# Shaping a minibinder for the copper chaperone PCu(A)C

The target was PCu(A)C, a copper chaperone from Gammaproteobacteria. The site engaged by the 84-residue minibinder combined an exposed strand edge, proline-containing loops and a surface of methionine, aromatic and basic side chains.

Target sequence: MRPFLLVISLLFSAYSVAAESSIAVKEVYARATPPNAPTSAIFLSLHNRGDQDISLVAAATPAAGRVELHTMLMDGDVMKMRQVKEIKVAANTMVELKPGGLHLMLFDLQIPFKEGEELQLTLDFSDGSQQQLQVPINKVMHKMKHHH

Starting binder sequence: ENVEELEERGLKVIMNHLLEFWAESYVRDGKLILKASDGGVVIIYFDNGKIKIESDNISERMLRQVKYITELGLEFFKMILAAE

Backbone model:
Amino acid sequence: MRPFLLVISLLFSAYSVAAESSIAVKEVYARATPPNAPTSAIFLSLHNRGDQDISLVAAATPAAGRVELHTMLMDGDVMKMRQVKEIKVAANTMVELKPGGLHLMLFDLQIPFKEGEELQLTLDFSDGSQQQLQVPINKVMHKMKHHH
Amino acid sequence: ENVEELEERGLKVIMNHLLEFWAESYVRDGKLILKASDGGVVIIYFDNGKIKIESDNISERMLRQVKYITELGLEFFKMILAAE
Repeated sequence: MRPFLLVISLLFSAYSVAAESSIAVKEVYARATPPNAPTSAIFLSLHNRGDQDISLVAAATPAAGRVELHTMLMDGDVMKMRQVKEIKVAANTMVELKPGGLHLMLFDLQIPFKEGEELQLTLDFSDGSQQQLQVPINKVMHKMKHHH
Repeated sequence: ENVEELEERGLKVIMNHLLEFWAESYVRDGKLILKASDGGVVIIYFDNGKIKIESDNISERMLRQVKYITELGLEFFKMILAAE
């Protein structure tokens, strides 16, 4: 008796779908600029709701020619800007990109960054996931923090 | 707080609005110093209560952006003072 093996030909319509990240992106905005400004920045919070460390590794927008990941470091009384290759968000933690700290630096702006308008931002993460966001453009107002 | 201390606070607030554009930034001896990686320099200070901006090896386009952001930083500083 020979067994009949039913060969199920699974036709996978292989479409590359970026994996959904366990990162929640919150409080995102872009810095409004004067006309013809060459640069701007984007600020946001990355909340890792997963149990694995995940890094932000790249960002892009049609509104700029280049986006870099940057940090600010204090060395004595001197603030120094440094490009970083990634922004690590440890499992079950959050990282804030804020004025004077970690940020997305935008070069070669392709549009005026007017308050009240939006731009599209794509974030690439180390787990292969990708997020697309609509980012409001706001004036940068350094918040005065009072203990509540 | 004397005038010099107040002006230095103001320059630090202005610096925080400009940090993301400069390789090095610091307030020293009543002046905000901004250094680009290519050797360009901007110097910002108060002269008789008014902001002055001097530059060397800085494009006119970048200098206009510095002037604009400096005024935003000064407006923010005035809001801080009004809340104290």

The binder's first helix reached target R31, F43 and H103, its first strand paired with target M79 and M81, and its second helix lay along target P34 to T39. All structures and outcomes here were computed, and none came from a laboratory measurement. Each candidate was compared with the parent sequence, meaning the best design up to that point.

## The two helices and the strand pairing

The first candidate combined E20D and Q65L. In the first helix, E20 had formed a salt bridge with target R31 and rested against F43 and H103. In the second, Q65 had touched target P34, A37 and P38 and hydrogen-bonded to the T39 backbone. The candidate was a better predicted binder and became the parent sequence.

D20 kept the glutamate's partners, added target P99, and made hydrogen bonds to H103 and the G100 backbone, while L65 lay against target T33, P34 and A37. The shorter acid may have fitted its polar partners more closely, and leucine may have suited the loop's nonpolar face, but neither mutation was tested alone.

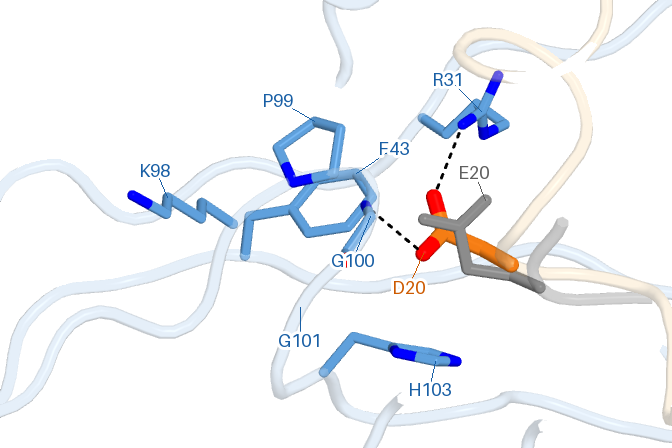
E20D beside target R31, F43, P99, G100 and H103, with the old side chain in gray, the new one in orange and target residues in blue. These views use one predicted model apiece and draw its polar contacts as dashes; the text counts only contacts that most of the models share.

F76E replaced a second-helix ring that had leaned on target H142, K143 and M144. The modelled interaction got stronger, and the mutation was carried forward. E76 touched only H142, and binder D20 lost its salt bridge in this model, so the contacts did not explain the gain. Possibly a bulky aromatic was unfavorable at this edge of the site.

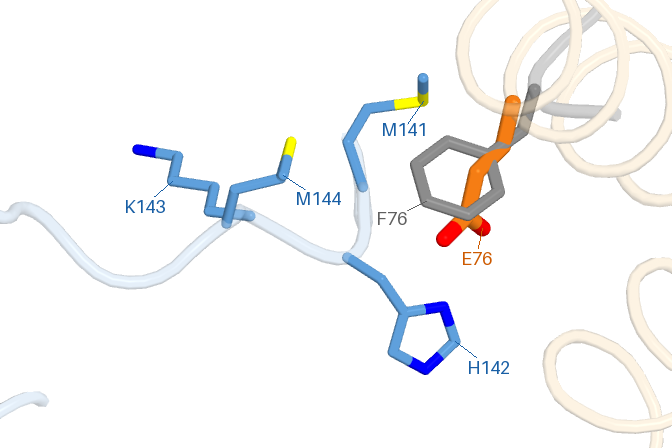
F76E near target H142, K143 and M144.

On the binder's first strand, E24Q removed the charge from a residue lying against target V78 and K80. Predicted binding was about the same, and the parent sequence stayed. Q24 retained only V78, which suggested that neither the charge nor the K80 contact contributed much.

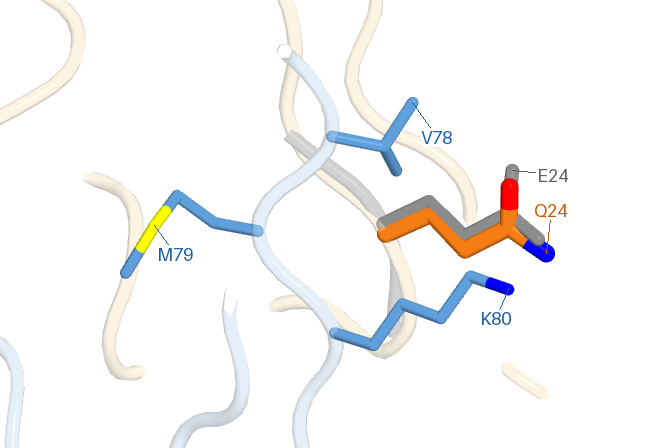
E24Q alongside target V78, M79 and K80.

D20Y was paired with A23E. D20 had hydrogen-bonded to target G100 and H103, while A23 had shared a backbone hydrogen bond with target M81. This candidate was a far poorer predicted binder and was dropped. E23 kept the backbone bond. Y20 spread across target R31, A41, F43, M72, H103 and M105 but no longer hydrogen-bonded to H103, and binder F21 lost contact with target R31 and S40. The large ring may have crowded its neighbor, although A23E could have contributed.

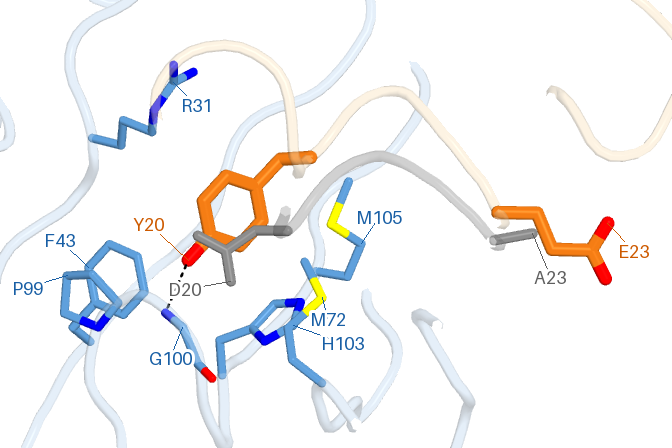
D20Y and A23E, with target R31, F43, M72, H103 and M105.

R28K exchanged one positive side chain for another in the first strand, where arginine had formed a salt bridge with target D77. The modelled interaction hardly changed, so R28 remained. Lysine found no lasting partner, implying that this salt bridge was dispensable, as solvent-exposed ones often are.

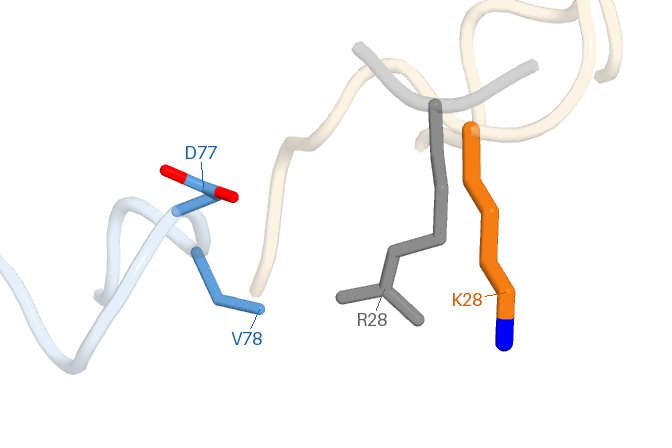
R28K near target D77 and V78.

## Around target R31 and the neighboring loops

R64N and I69L both altered the second helix. R64 had only grazed target P34 and N36, and I69 had rested on target R31. Together they gave a better predicted binder, which became the parent sequence. N64 brushed P34, L69 still lay on R31, and binder L72 gained contact with target K139, while binder H17 and D20 each lost a hydrogen bond. A subtle reseating of the helix was plausible, but the contacts singled out neither mutation.

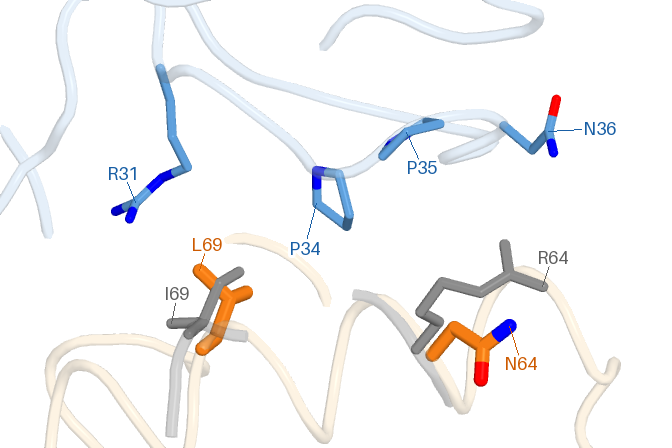
R64N and I69L with target R31, P34, P35 and N36.

Another candidate carried D20K and Y26D. In this parent sequence, D20 again formed its salt bridge with target R31, and Y26 lay against target V78. The modelled interaction became far weaker, and both mutations were discarded. The binder could not be placed reliably on the target, leaving no new contacts to interpret. Lysine beside R31 would be expected to be repelled, though losing the strand's tyrosine may also have mattered.

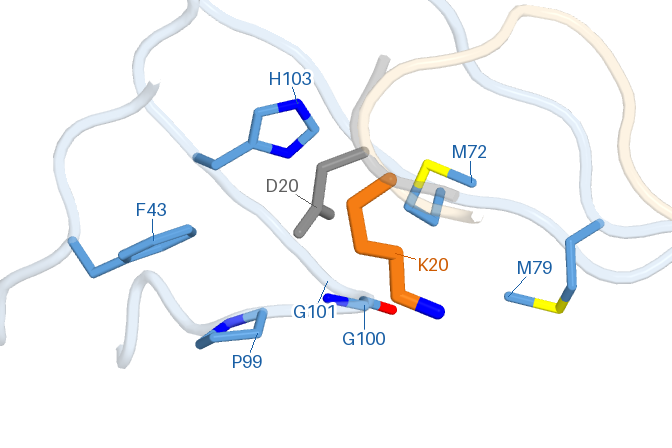
D20K, laid onto the parent sequence's pose, among target F43, P99, G100 and H103.

L19R came with M79N. In the first helix, L19 had touched target M72 and G100, while the binder's M79 had made only glancing contact with target M141. Predicted binding held level, and neither was adopted. R19 kept both partners and added the target's M79, whereas N79 had no persistent contact. The hydrocarbon portion of arginine probably stood in for leucine.

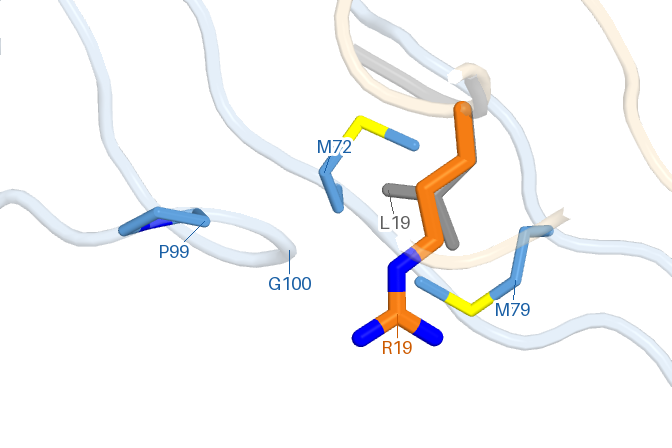
L19R against target M72, M79 and G100.

M62W and L72K changed two nonpolar residues of the second helix. M62 had sat against target P38 and T39, and L72 against target K139 and M141. The result was a much poorer predicted binder, which was set aside. W62 kept the same partners, but K72 made no stable contact and binder L65 lost target T33. Tryptophan's bulk, a positive charge near K139, or both could have been responsible.

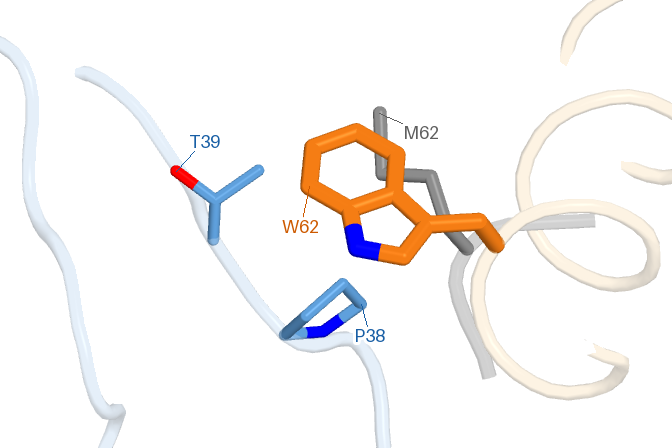
M62W beside target P38 and T39.

L11F, at a first-helix position without a regular target partner, was combined with L72E, which replaced the leucine touching target K139 and M141. The modelled interaction got weaker, and the parent sequence was retained. F11 made no lasting contact either. E72 formed a salt bridge with target R31, touched K139 and hydrogen-bonded to the V140 backbone, none of which accounted for the decline.

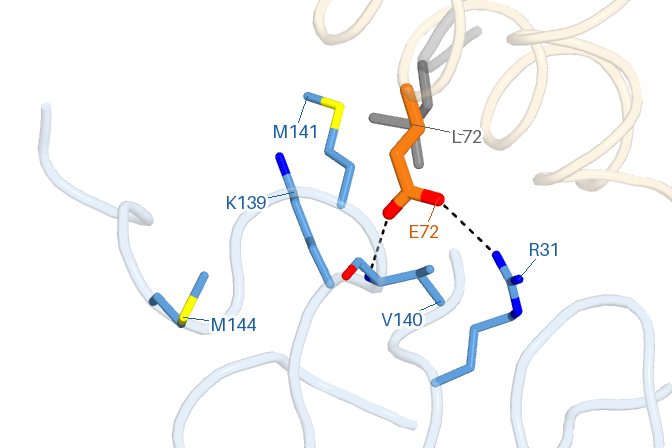
L72E, in the candidate also carrying L11F, with target R31, K139, V140 and M141.

L72E was then made alone, again replacing the leucine against target K139 and M141. It was neither a better nor a poorer predicted binder and was not kept. E72 formed a salt bridge with target R31, perhaps offsetting the lost packing. This pointed to L11F, alone or in combination, as the source of the preceding decline, possibly through the binder's own fold.

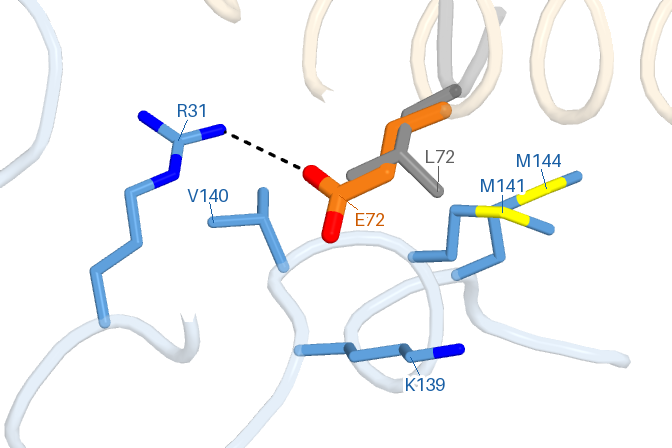
L72E alone, near target R31, K139 and M141.

## The strand edge

A23S added a hydroxyl at the position whose backbone paired with target M81. The modelled interaction was essentially unchanged, and alanine stayed. Serine preserved the same hydrogen bond, as might be expected of a contact made by the main chain.

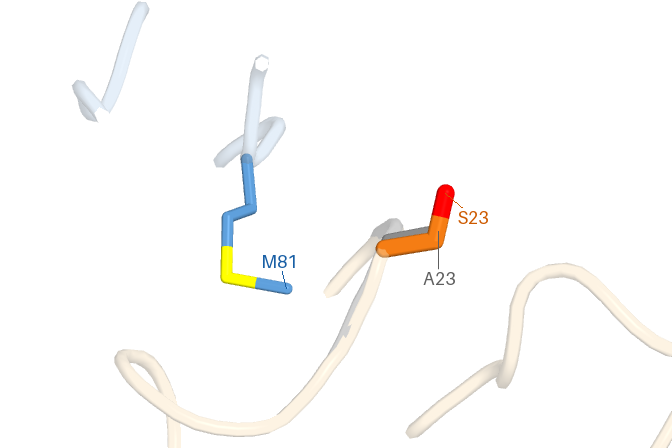
A23S opposite target M81.

A23F put a much larger side chain on that same partner of target M81. Predicted binding again remained similar, leaving the parent sequence in place. F23 kept the pairing and added packing and a backbone hydrogen bond with target R82. There was apparently room for a ring, but little to gain from one.

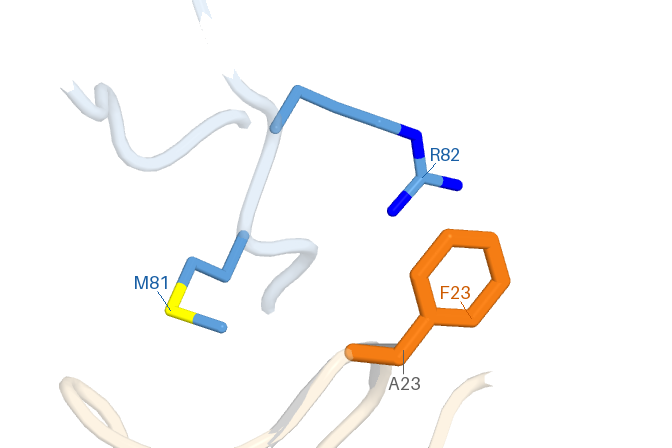
A23F with target M81 and R82.

Two residues along, S25W enlarged the serine whose backbone paired with target M79. The modelled interaction got much weaker, and the mutation was rejected. W25 preserved the pairing and pressed against target M72 and M79. However, binder L19 lost target M72, D20 lost its backbone hydrogen bond to target H103, and M62 lost target T39. The indole seemed to make its contacts by displacing others.

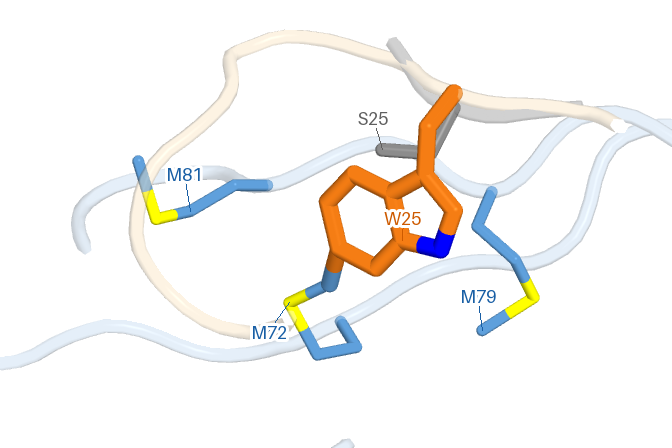
S25W against target M72, M79 and M81.

## The center of the site and its rim

Y68R and E76D were introduced together in the second helix. Y68 had rested on target P34, and E76 had no consistent contact in this parent sequence. A far poorer predicted binder resulted and was not carried forward. R68 still touched P34 and D76 skimmed target H142, while binder D20 lost target P99 and its backbone bond to H103. Aromatic rings stack well on proline, so losing tyrosine was a plausible cause, but aspartate is also less favorable than glutamate in a helix.

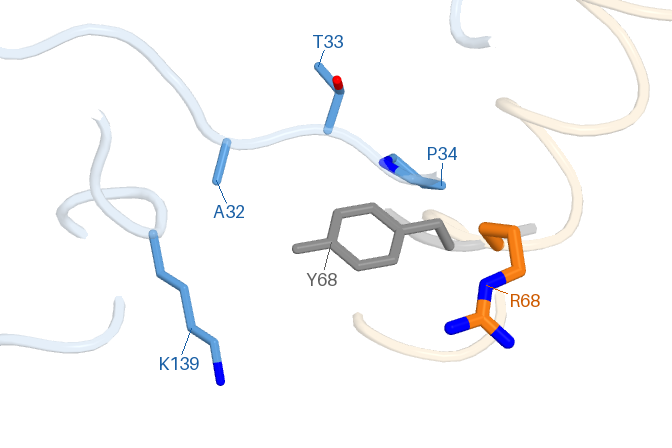
Y68R near target A32, T33, P34 and K139.

D20L substituted a nonpolar side chain of similar shape for the aspartate that bridged to target R31 and hydrogen-bonded to G100 and H103. The modelled interaction weakened sharply, so D20 was kept. Leucine touched target F43 and H103 but made none of those polar bonds. As a lone mutation, it gave the clearest evidence that this position depended on polar chemistry as well as fit.

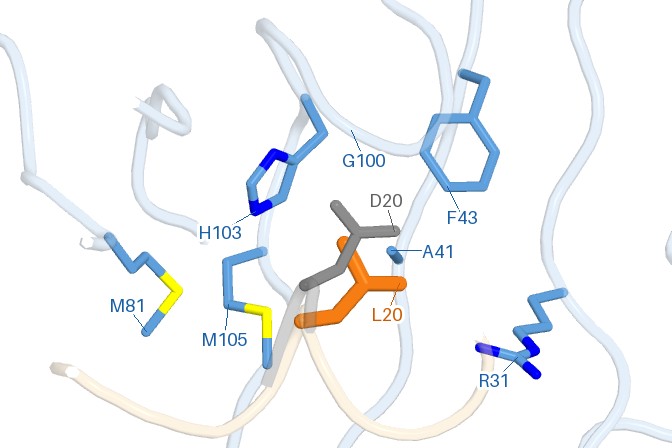
D20L among target R31, F43, G100 and H103.

A23Y and E76L changed the backbone partner of target M81 and a glutamate with no steady partner. The candidate was a comparable predicted binder, and the parent sequence stood. Y23 kept the pairing and added packing and hydrogen bonds with target R82, while L76 reached target K143. These peripheral contacts appeared to add little, and a negative charge at position 76 did not seem essential.

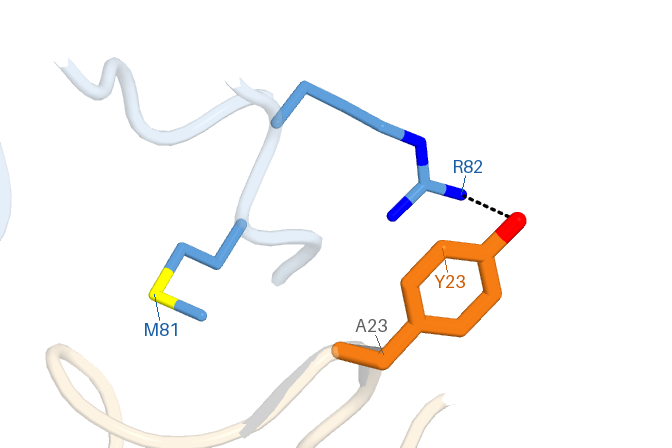
A23Y beside target M81 and R82.

F21Y and L72Q made two contact residues more polar. F21 had lain against target R31, T39, S40 and M105, and L72 against target K139 and M141. There was no appreciable change in the modelled interaction, and neither was retained. Y21 traded R31 for target A41, while Q72 kept K139 and hydrogen-bonded to R31. The preserved ring and the new bond may have compensated for the lost contacts.

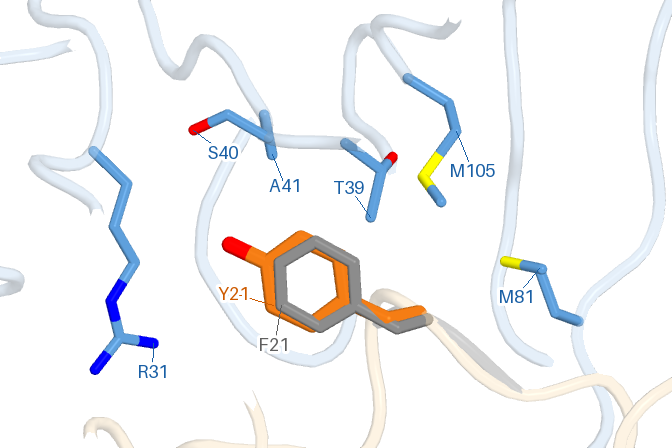
F21Y with target R31, T39, S40, A41 and M105.

## The whole interface

The best design carried E20D, R64N, Q65L, I69L and F76E. It was a far better predicted binder than the starting sequence, and its interface was modelled with confidence.

Final binder sequence: ENVEELEERGLKVIMNHLLDFWAESYVRDGKLILKASDGGVVIIYFDNGKIKIESDNISERMLNLVKYLTELGLEEFKMILAAE

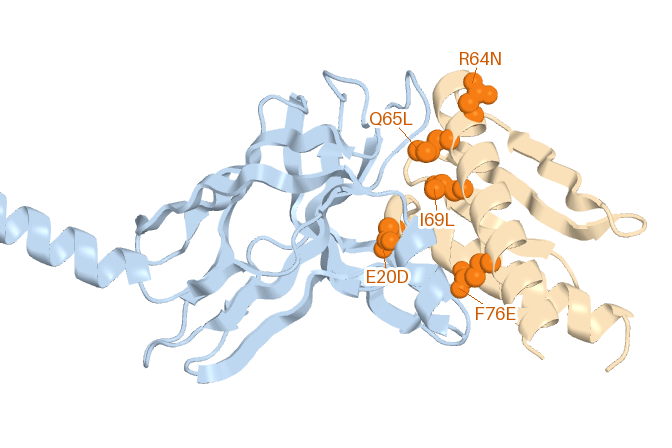
The final complex, with the target in pale blue, the binder in pale orange and side chains that differ from the start as orange spheres.

Above all, the predictions favored a short acid at binder position 20, facing target R31, G100 and H103, with an aromatic ring beside it at 21. Every candidate that replaced this aspartate was a far poorer predicted binder. They also favored backbone pairing through binder positions 23 and 25. Position 23 accepted small and aromatic side chains alike, whereas 25 strongly preferred serine to tryptophan.

Along the binder's second helix, the favored arrangement placed M62, L65 and Y68 against the target's proline-containing stretch and L69 against target R31, although these preferences came from paired mutations. Binder position 72 accepted leucine or glutamate, and glutamine alongside F21Y, while 76 did better with glutamate than phenylalanine. The predictions argued against losing the acid at 20, adding bulk at 25, and the pairs M62W with L72K, Y68R with E76D, and L11F with L72E. Extra contacts at the rim brought little predicted benefit.